Target, bacterial thiamine-phosphate synthase: MEFSNVNWSLYAIIDKSFLGGRPIKQIAEALLEGGVGVIQLRDKTGDIRAFYDDALALKQVAAYHQAPFIVNDRADVAIAADADGVHVGQEDLPVPVVKALLGKDKIIGVSVHDLQEFERMAGHDPTYFGVGTIYKTATKSERNATGTAIIKQVRARTDKPIVAIGGIDVANAAPVIEAGADGVAVISALLCAPDVRTEAEAFIRTIQQTSKKKRPI

Starting design, a 71-residue minibinder: MEEDDDEFVRELEERFERASKSGRISRKAFLAFRFLLNIDLSDFSEEEAKAFREQLGRRLEEYLEKLEEEQ

The site is a largely helical face of the target, with a nonpolar stretch (Ile48, Tyr52, Val77, Ile79, Ala80, Leu93, Val97, Leu101) among charged residues such as Arg49 and Asp76. The binder meets it with its second and third helices and the loop between them. All structures and binding outcomes here come from prediction, and none has been measured. Each variant is compared with the parent sequence, meaning the best design up to that point.

The first variant puts aspartate in place of the binder's Glu48, which forms a salt bridge from helix 3 to the target's Arg49. Predicted binding is greatly reduced, with no reliable docking. The charge is the same, so the shorter side chain may simply fail to reach the arginine.

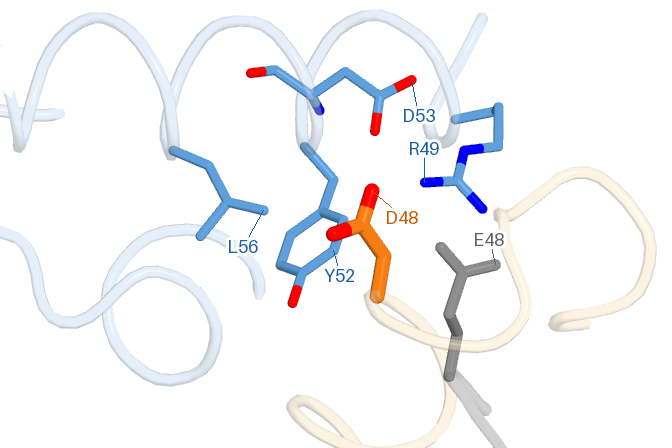
Aspartate in place of Glu48, overlaid on the parent's pose near target Arg49 and Tyr52, with the old side chain gray, the new one orange and target residues blue. Each close-up shows one of several predicted models, with close polar atoms joined by dashes; the text goes by what most predictions agree on, which may be fewer bonds.

Next come methionine in place of Asp43, tryptophan in place of Phe52 and valine in place of Leu56. Asp43 touches the target's Arg49 but sits near its like-charged Asp47; Phe52 lies on target Asp76 and Ala80, and Leu56 on Asp76. Predicted binding is improved, and all three edits enter the parent sequence. Met43 keeps the Arg49 contact without the repulsion, Trp52 extends to target Ile48, Tyr52 and Val77, and Val56 adds Ile79. Broader nonpolar burial is a plausible reason, though the credit cannot be divided here.

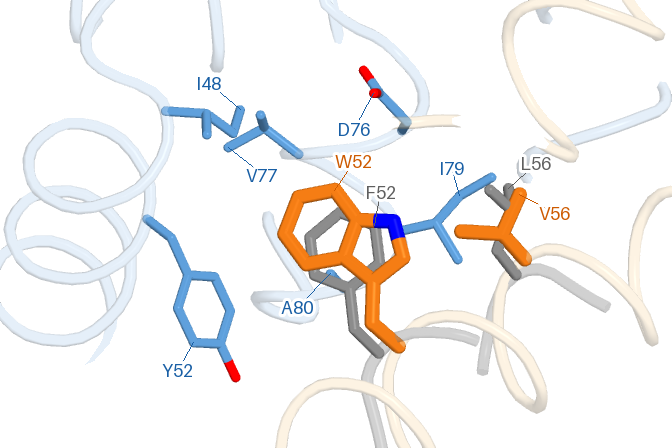
Tryptophan in place of Phe52 and valine in place of Leu56, with target Ile48, Tyr52, Asp76, Val77, Ile79 and Ala80.

Phenylalanine then goes in place of the binder's Tyr63, which rests on the target's Ala100. This is expected to be a much weaker binder, and it finds no dependable pose. Only a hydroxyl is removed, and the contacts do not explain why that matters so much.

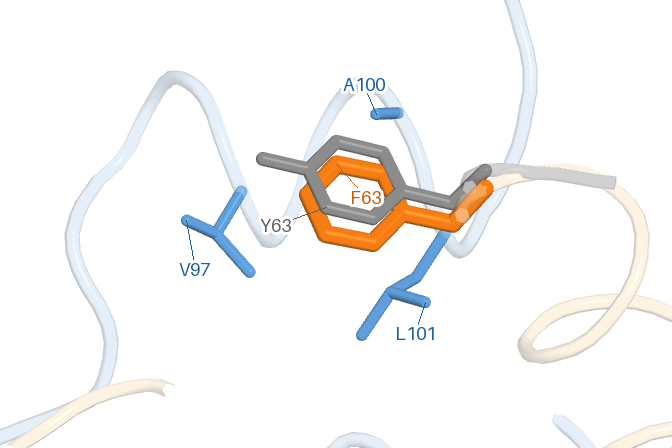
Phenylalanine in place of Tyr63, overlaid on the parent's pose by target Val97, Ala100 and Leu101.

Another variant has lysine in place of Phe33 and methionine in place of Leu60, residues that touch the target's Val97 and Leu101 respectively. Predicted binding is far weaker, and the placement becomes uncertain. A charge against this greasy patch is the likelier problem, but the edits are not tested separately.

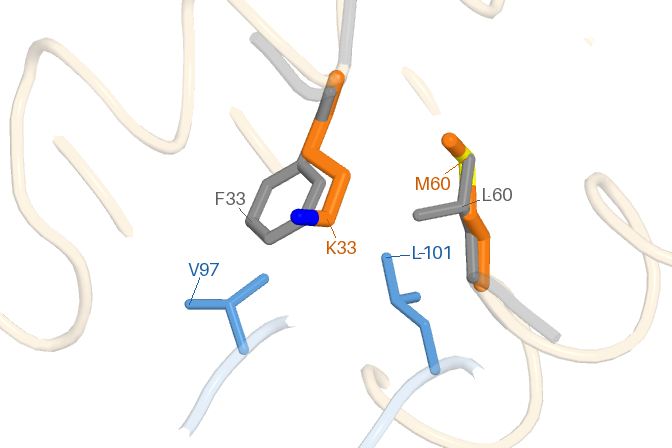
Lysine in place of Phe33 and methionine in place of Leu60, overlaid on the parent's pose by target Val97 and Leu101.

Now take valine in place of Leu36, phenylalanine in place of Glu48 and histidine in place of Arg59. On the target, Leu36 touches Asp76, Glu48 pairs with Arg49, and Arg59 lies along Ile79 while hydrogen bonding to the backbone of Leu101 and Leu102. Predicted binding is sharply reduced, leaving no trustworthy pose. Phenylalanine cannot make the salt bridge, and histidine probably lacks arginine's reach.

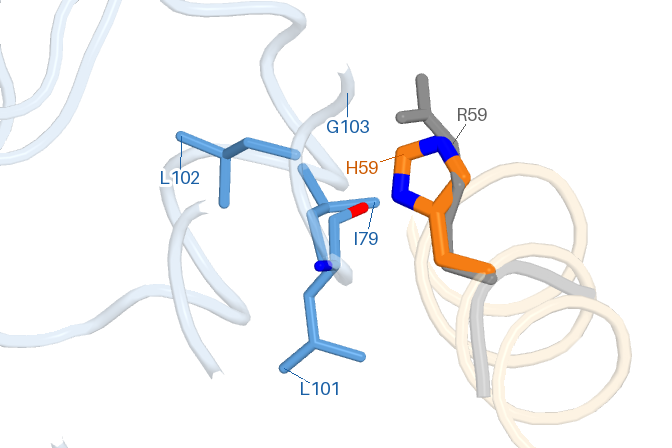
Histidine in place of Arg59, overlaid on the parent's pose by target Ile79, Leu101, Leu102 and Gly103.

A single edit follows: lysine in place of the binder's Gln55, which only grazes the target's Ile79 and Ala80. Predicted binding is stronger, so Lys55 is carried forward. It packs against Ala80 and hydrogen bonds to its backbone, while the binder's Tyr63 gains contact with target Leu101. The longer side chain seems to turn a loose contact into an anchor.

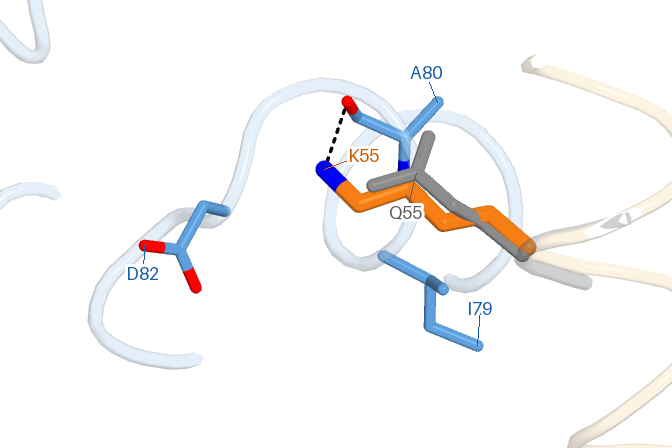
Lysine in place of Gln55, with target Ile79, Ala80 and Asp82.

On helix 2, glutamine goes in place of Phe35 and asparagine in place of Leu36, which lie against the target's Arg74 and Asp76 respectively. The variant is expected to be a far weaker binder. Gln35 just brushes target Asp73, Asn36 touches Arg74 and Asp76, and the binder's Phe44 and Lys55 lose some packing. Despite the charged neighbours, this spot appears to reward nonpolar surface.

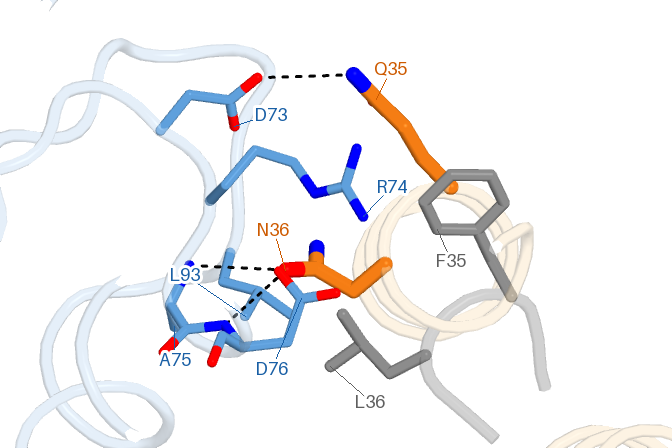
Glutamine in place of Phe35 and asparagine in place of Leu36, with target Asp73, Arg74, Asp76 and Leu93.

The next variant has isoleucine in place of Phe33, leucine in place of Phe44 and phenylalanine in place of Trp52. Phe33 touches the target's Val97, Phe44 covers its Ile48, Arg49 and Tyr52, and Trp52 spans the surface from Ile48 to Ala80. Predicted binding is greatly reduced, with no settled pose. Every edit shrinks a side chain, which probably leaves the interface underfilled.

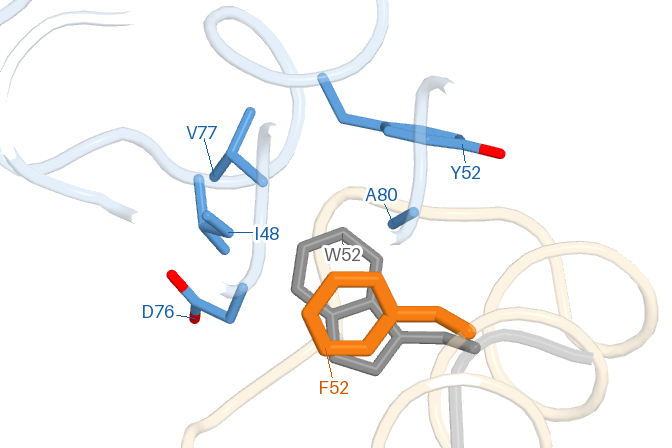
Phenylalanine in place of Trp52, overlaid on the parent's pose by target Ile48, Tyr52, Asp76, Val77 and Ala80.

Leucine in place of Phe44 appears again, now with methionine in place of Leu36 (on target Asp76) and alanine in place of Glu69 (no steady contact). Predicted binding is much weaker. The binder shifts: Met36 spreads over target Ala75, Asp76, Leu93 and Leu101, while Leu44 trades Ile48 and Arg49 for Ala80, and the Glu48 salt bridge disappears. The loop's ring may have been holding that end in register.

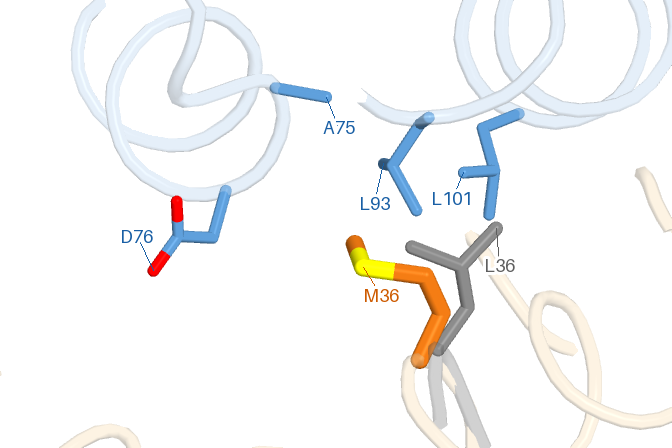
Methionine in place of Leu36, with the old binder overlaid on the new pose by target Ala75, Asp76, Leu93 and Leu101.

Then come glycine in place of Ala32, which touches target Leu93, phenylalanine in place of the broadly packed Trp52, and leucine in place of Val56, which touches target Asp76 and Ile79. Predicted binding is strongly reduced. Gly32 hardly reaches Leu93, Phe52 keeps only Asp76 and Ala80, and Leu56 loses Ile79. Lost packing is the likely cause, and glycine may also loosen the helix.

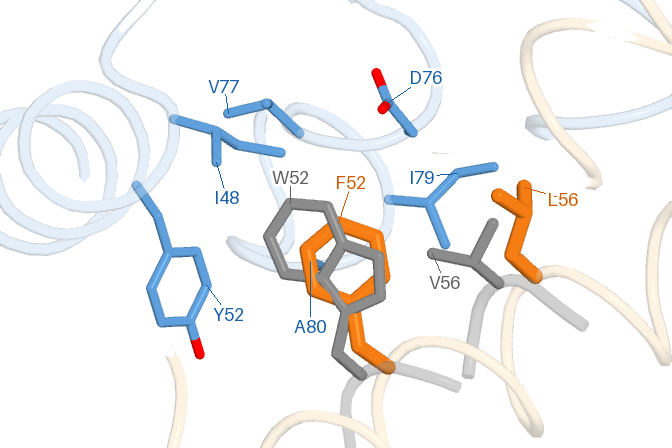
Phenylalanine in place of Trp52 and leucine in place of Val56, with target Ile48, Tyr52, Asp76, Val77, Ile79 and Ala80.

Consider tyrosine in place of Leu36 (on target Asp76), tyrosine in place of Phe44 (on target Ile48, Arg49 and Tyr52) and glutamine in place of Glu48 (paired with target Arg49). This is expected to be a much weaker binder, and no convincing complex forms. Glutamine gives up the charge pairing, and either tyrosine could crowd its site.

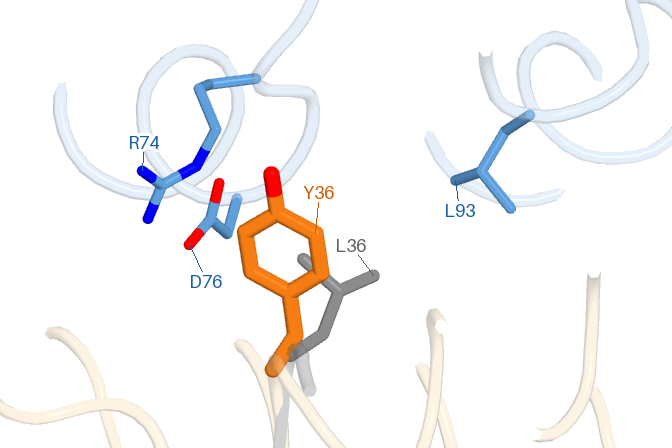
Tyrosine in place of Leu36, overlaid on the parent's pose by target Arg74, Asp76 and Leu93.

Another pairing is leucine in place of Phe44, the ring over target Ile48, Arg49 and Tyr52, with glutamine in place of Lys66, which makes no lasting contact. Predicted binding is far weaker and the docking unreliable. Since only position 44 touches the target, losing its ring is the probable cause.

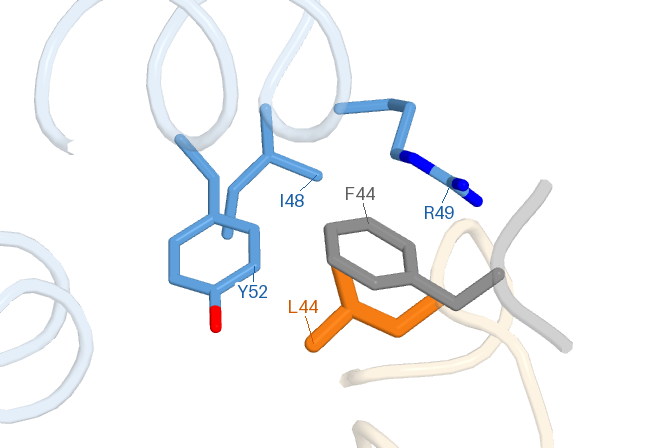
Leucine in place of Phe44, with target Ile48, Arg49 and Tyr52.

Lysine in place of Leu36, beside the target's Asp76, comes with tryptophan in place of Tyr63, which now covers target Val97, Ala100 and Leu101. Predicted binding is greatly reduced, without a credible pose. Any attraction to Asp76 may not repay burying a charge, or the tryptophan may be too bulky.

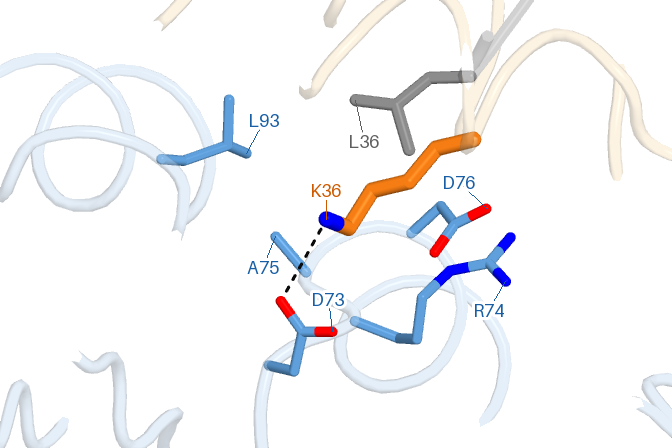
Lysine in place of Leu36, with target Asp73, Arg74, Ala75, Asp76 and Leu93.

Methionine goes in place of both Leu12, which has no steady target contact from helix 1, and Leu36, which touches target Asp76. Predicted binding is improved, and both edits join the parent sequence. Met36 still lies on Asp76 and Met12 stays out of the interface, so the contacts do not explain the gain. It does suggest that methionine was not the main problem in the earlier variant with Leu44.

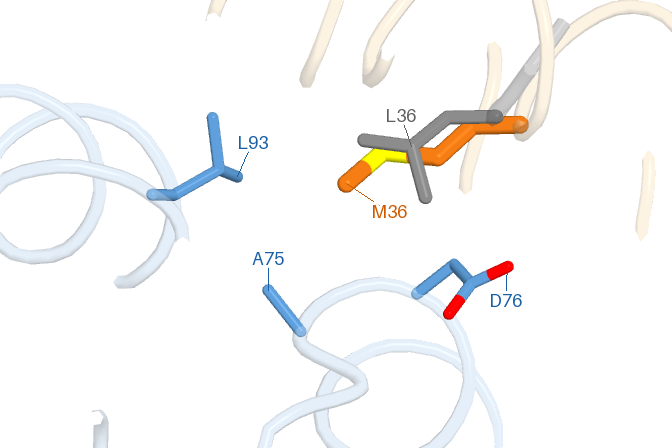
Methionine in place of Leu36, with target Ala75, Asp76 and Leu93.

Phenylalanine in place of Trp52 now appears alone, removing the indole that touches target Ile48, Tyr52, Asp76, Val77 and Ala80. Predicted binding is weaker. The pose shifts, and the smaller ring picks up Ile79 but loses Ile48, Tyr52 and Val77. This isolates the tryptophan's contribution, which probably comes from bridging both sides of the patch.

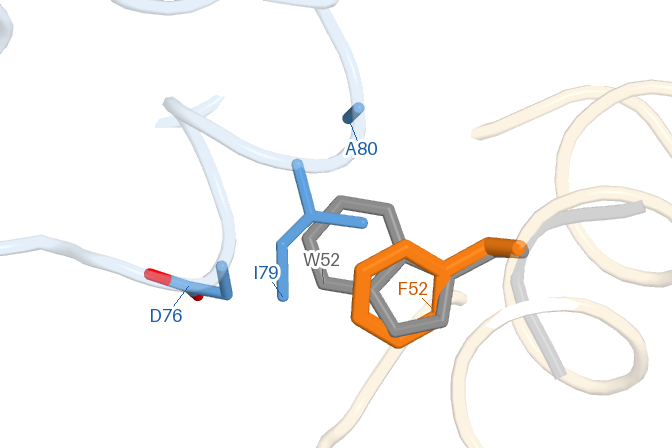
Phenylalanine in place of Trp52, with the old binder overlaid on the new pose by target Asp76, Ile79 and Ala80.

A further variant combines leucine in place of Phe44 (on target Ile48, Arg49 and Tyr52), leucine in place of Val56 (on target Asp76 and Ile79) and lysine in place of Glu61 (no steady contact). Predicted binding is much weaker, and the binder cannot be placed with confidence. Leu44 is the suspect it shares with earlier losses.

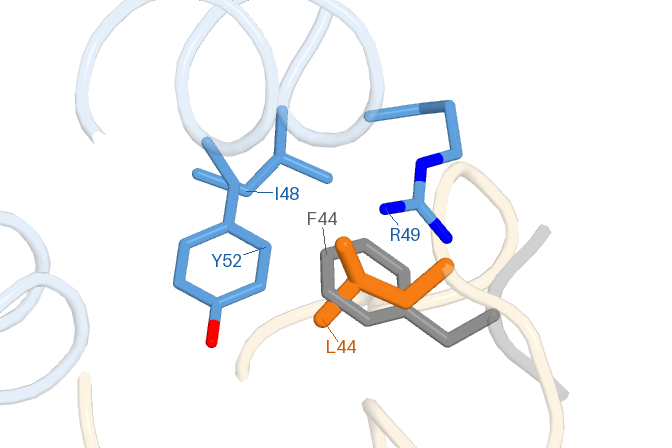
Leucine in place of Phe44, overlaid on the parent's pose by target Ile48, Arg49 and Tyr52.

Serine in place of Met43, which touches target Arg49, is paired with leucine in place of Val56, again on target Asp76 and Ile79. Predicted binding is essentially unchanged, and the parent sequence stays. Ser43 still touches Arg49, while Leu56 keeps only Asp76. Unless the effects cancel, both positions have some latitude.

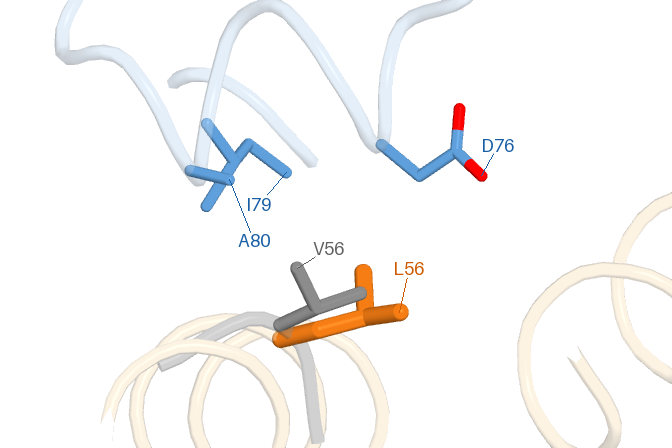
Leucine in place of Val56, with target Asp76, Ile79 and Ala80.

The best design overall carries Met12, Met36, Met43, Trp52, Lys55 and Val56. It has a confidently modelled interface and is expected to be a much stronger binder than the start.

Final design: MEEDDDEFVREMEERFERASKSGRISRKAFLAFRFMLNIDLSMFSEEEAKAWREKVGRRLEEYLEKLEEEQ

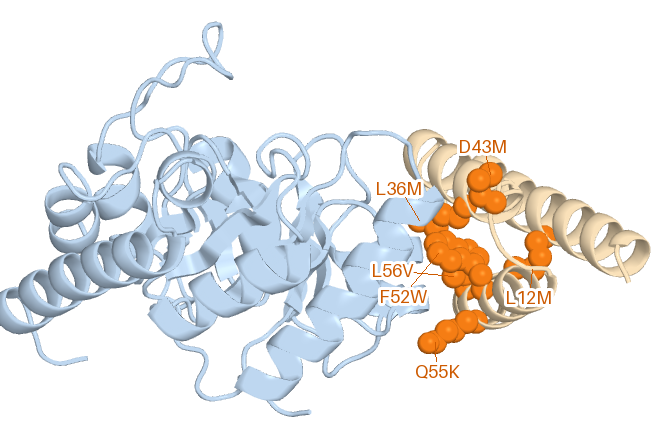
The whole final complex, with the target pale blue, the binder pale orange and side chains that differ from the start as orange spheres.

The predictions favor a binder with an aromatic core: tryptophan at 52 spanning the target's Ile48, Tyr52, Asp76, Val77 and Ala80, and phenylalanine at 44 over Ile48, Arg49 and Tyr52. Around that core they favor long charged side chains, with Glu48 reaching target Arg49 and Lys55 bonding to the backbone of target Ala80. Tyr63 should stay on the target's Val97, Ala100 and Leu101. Phe33 on the same patch, Phe35 on target Arg74 and the backbone-bonding Arg59 also look worth keeping, though each was only changed alongside other edits.

Position 36 appears to want methionine or leucine even though it faces an aspartate, while 43 and 56 seem more forgiving. The predictions argue against shrinking the core aromatics, putting polar or charged groups on helix 2's nonpolar face, and assuming a conservative edit is safe at Glu48 or Tyr63.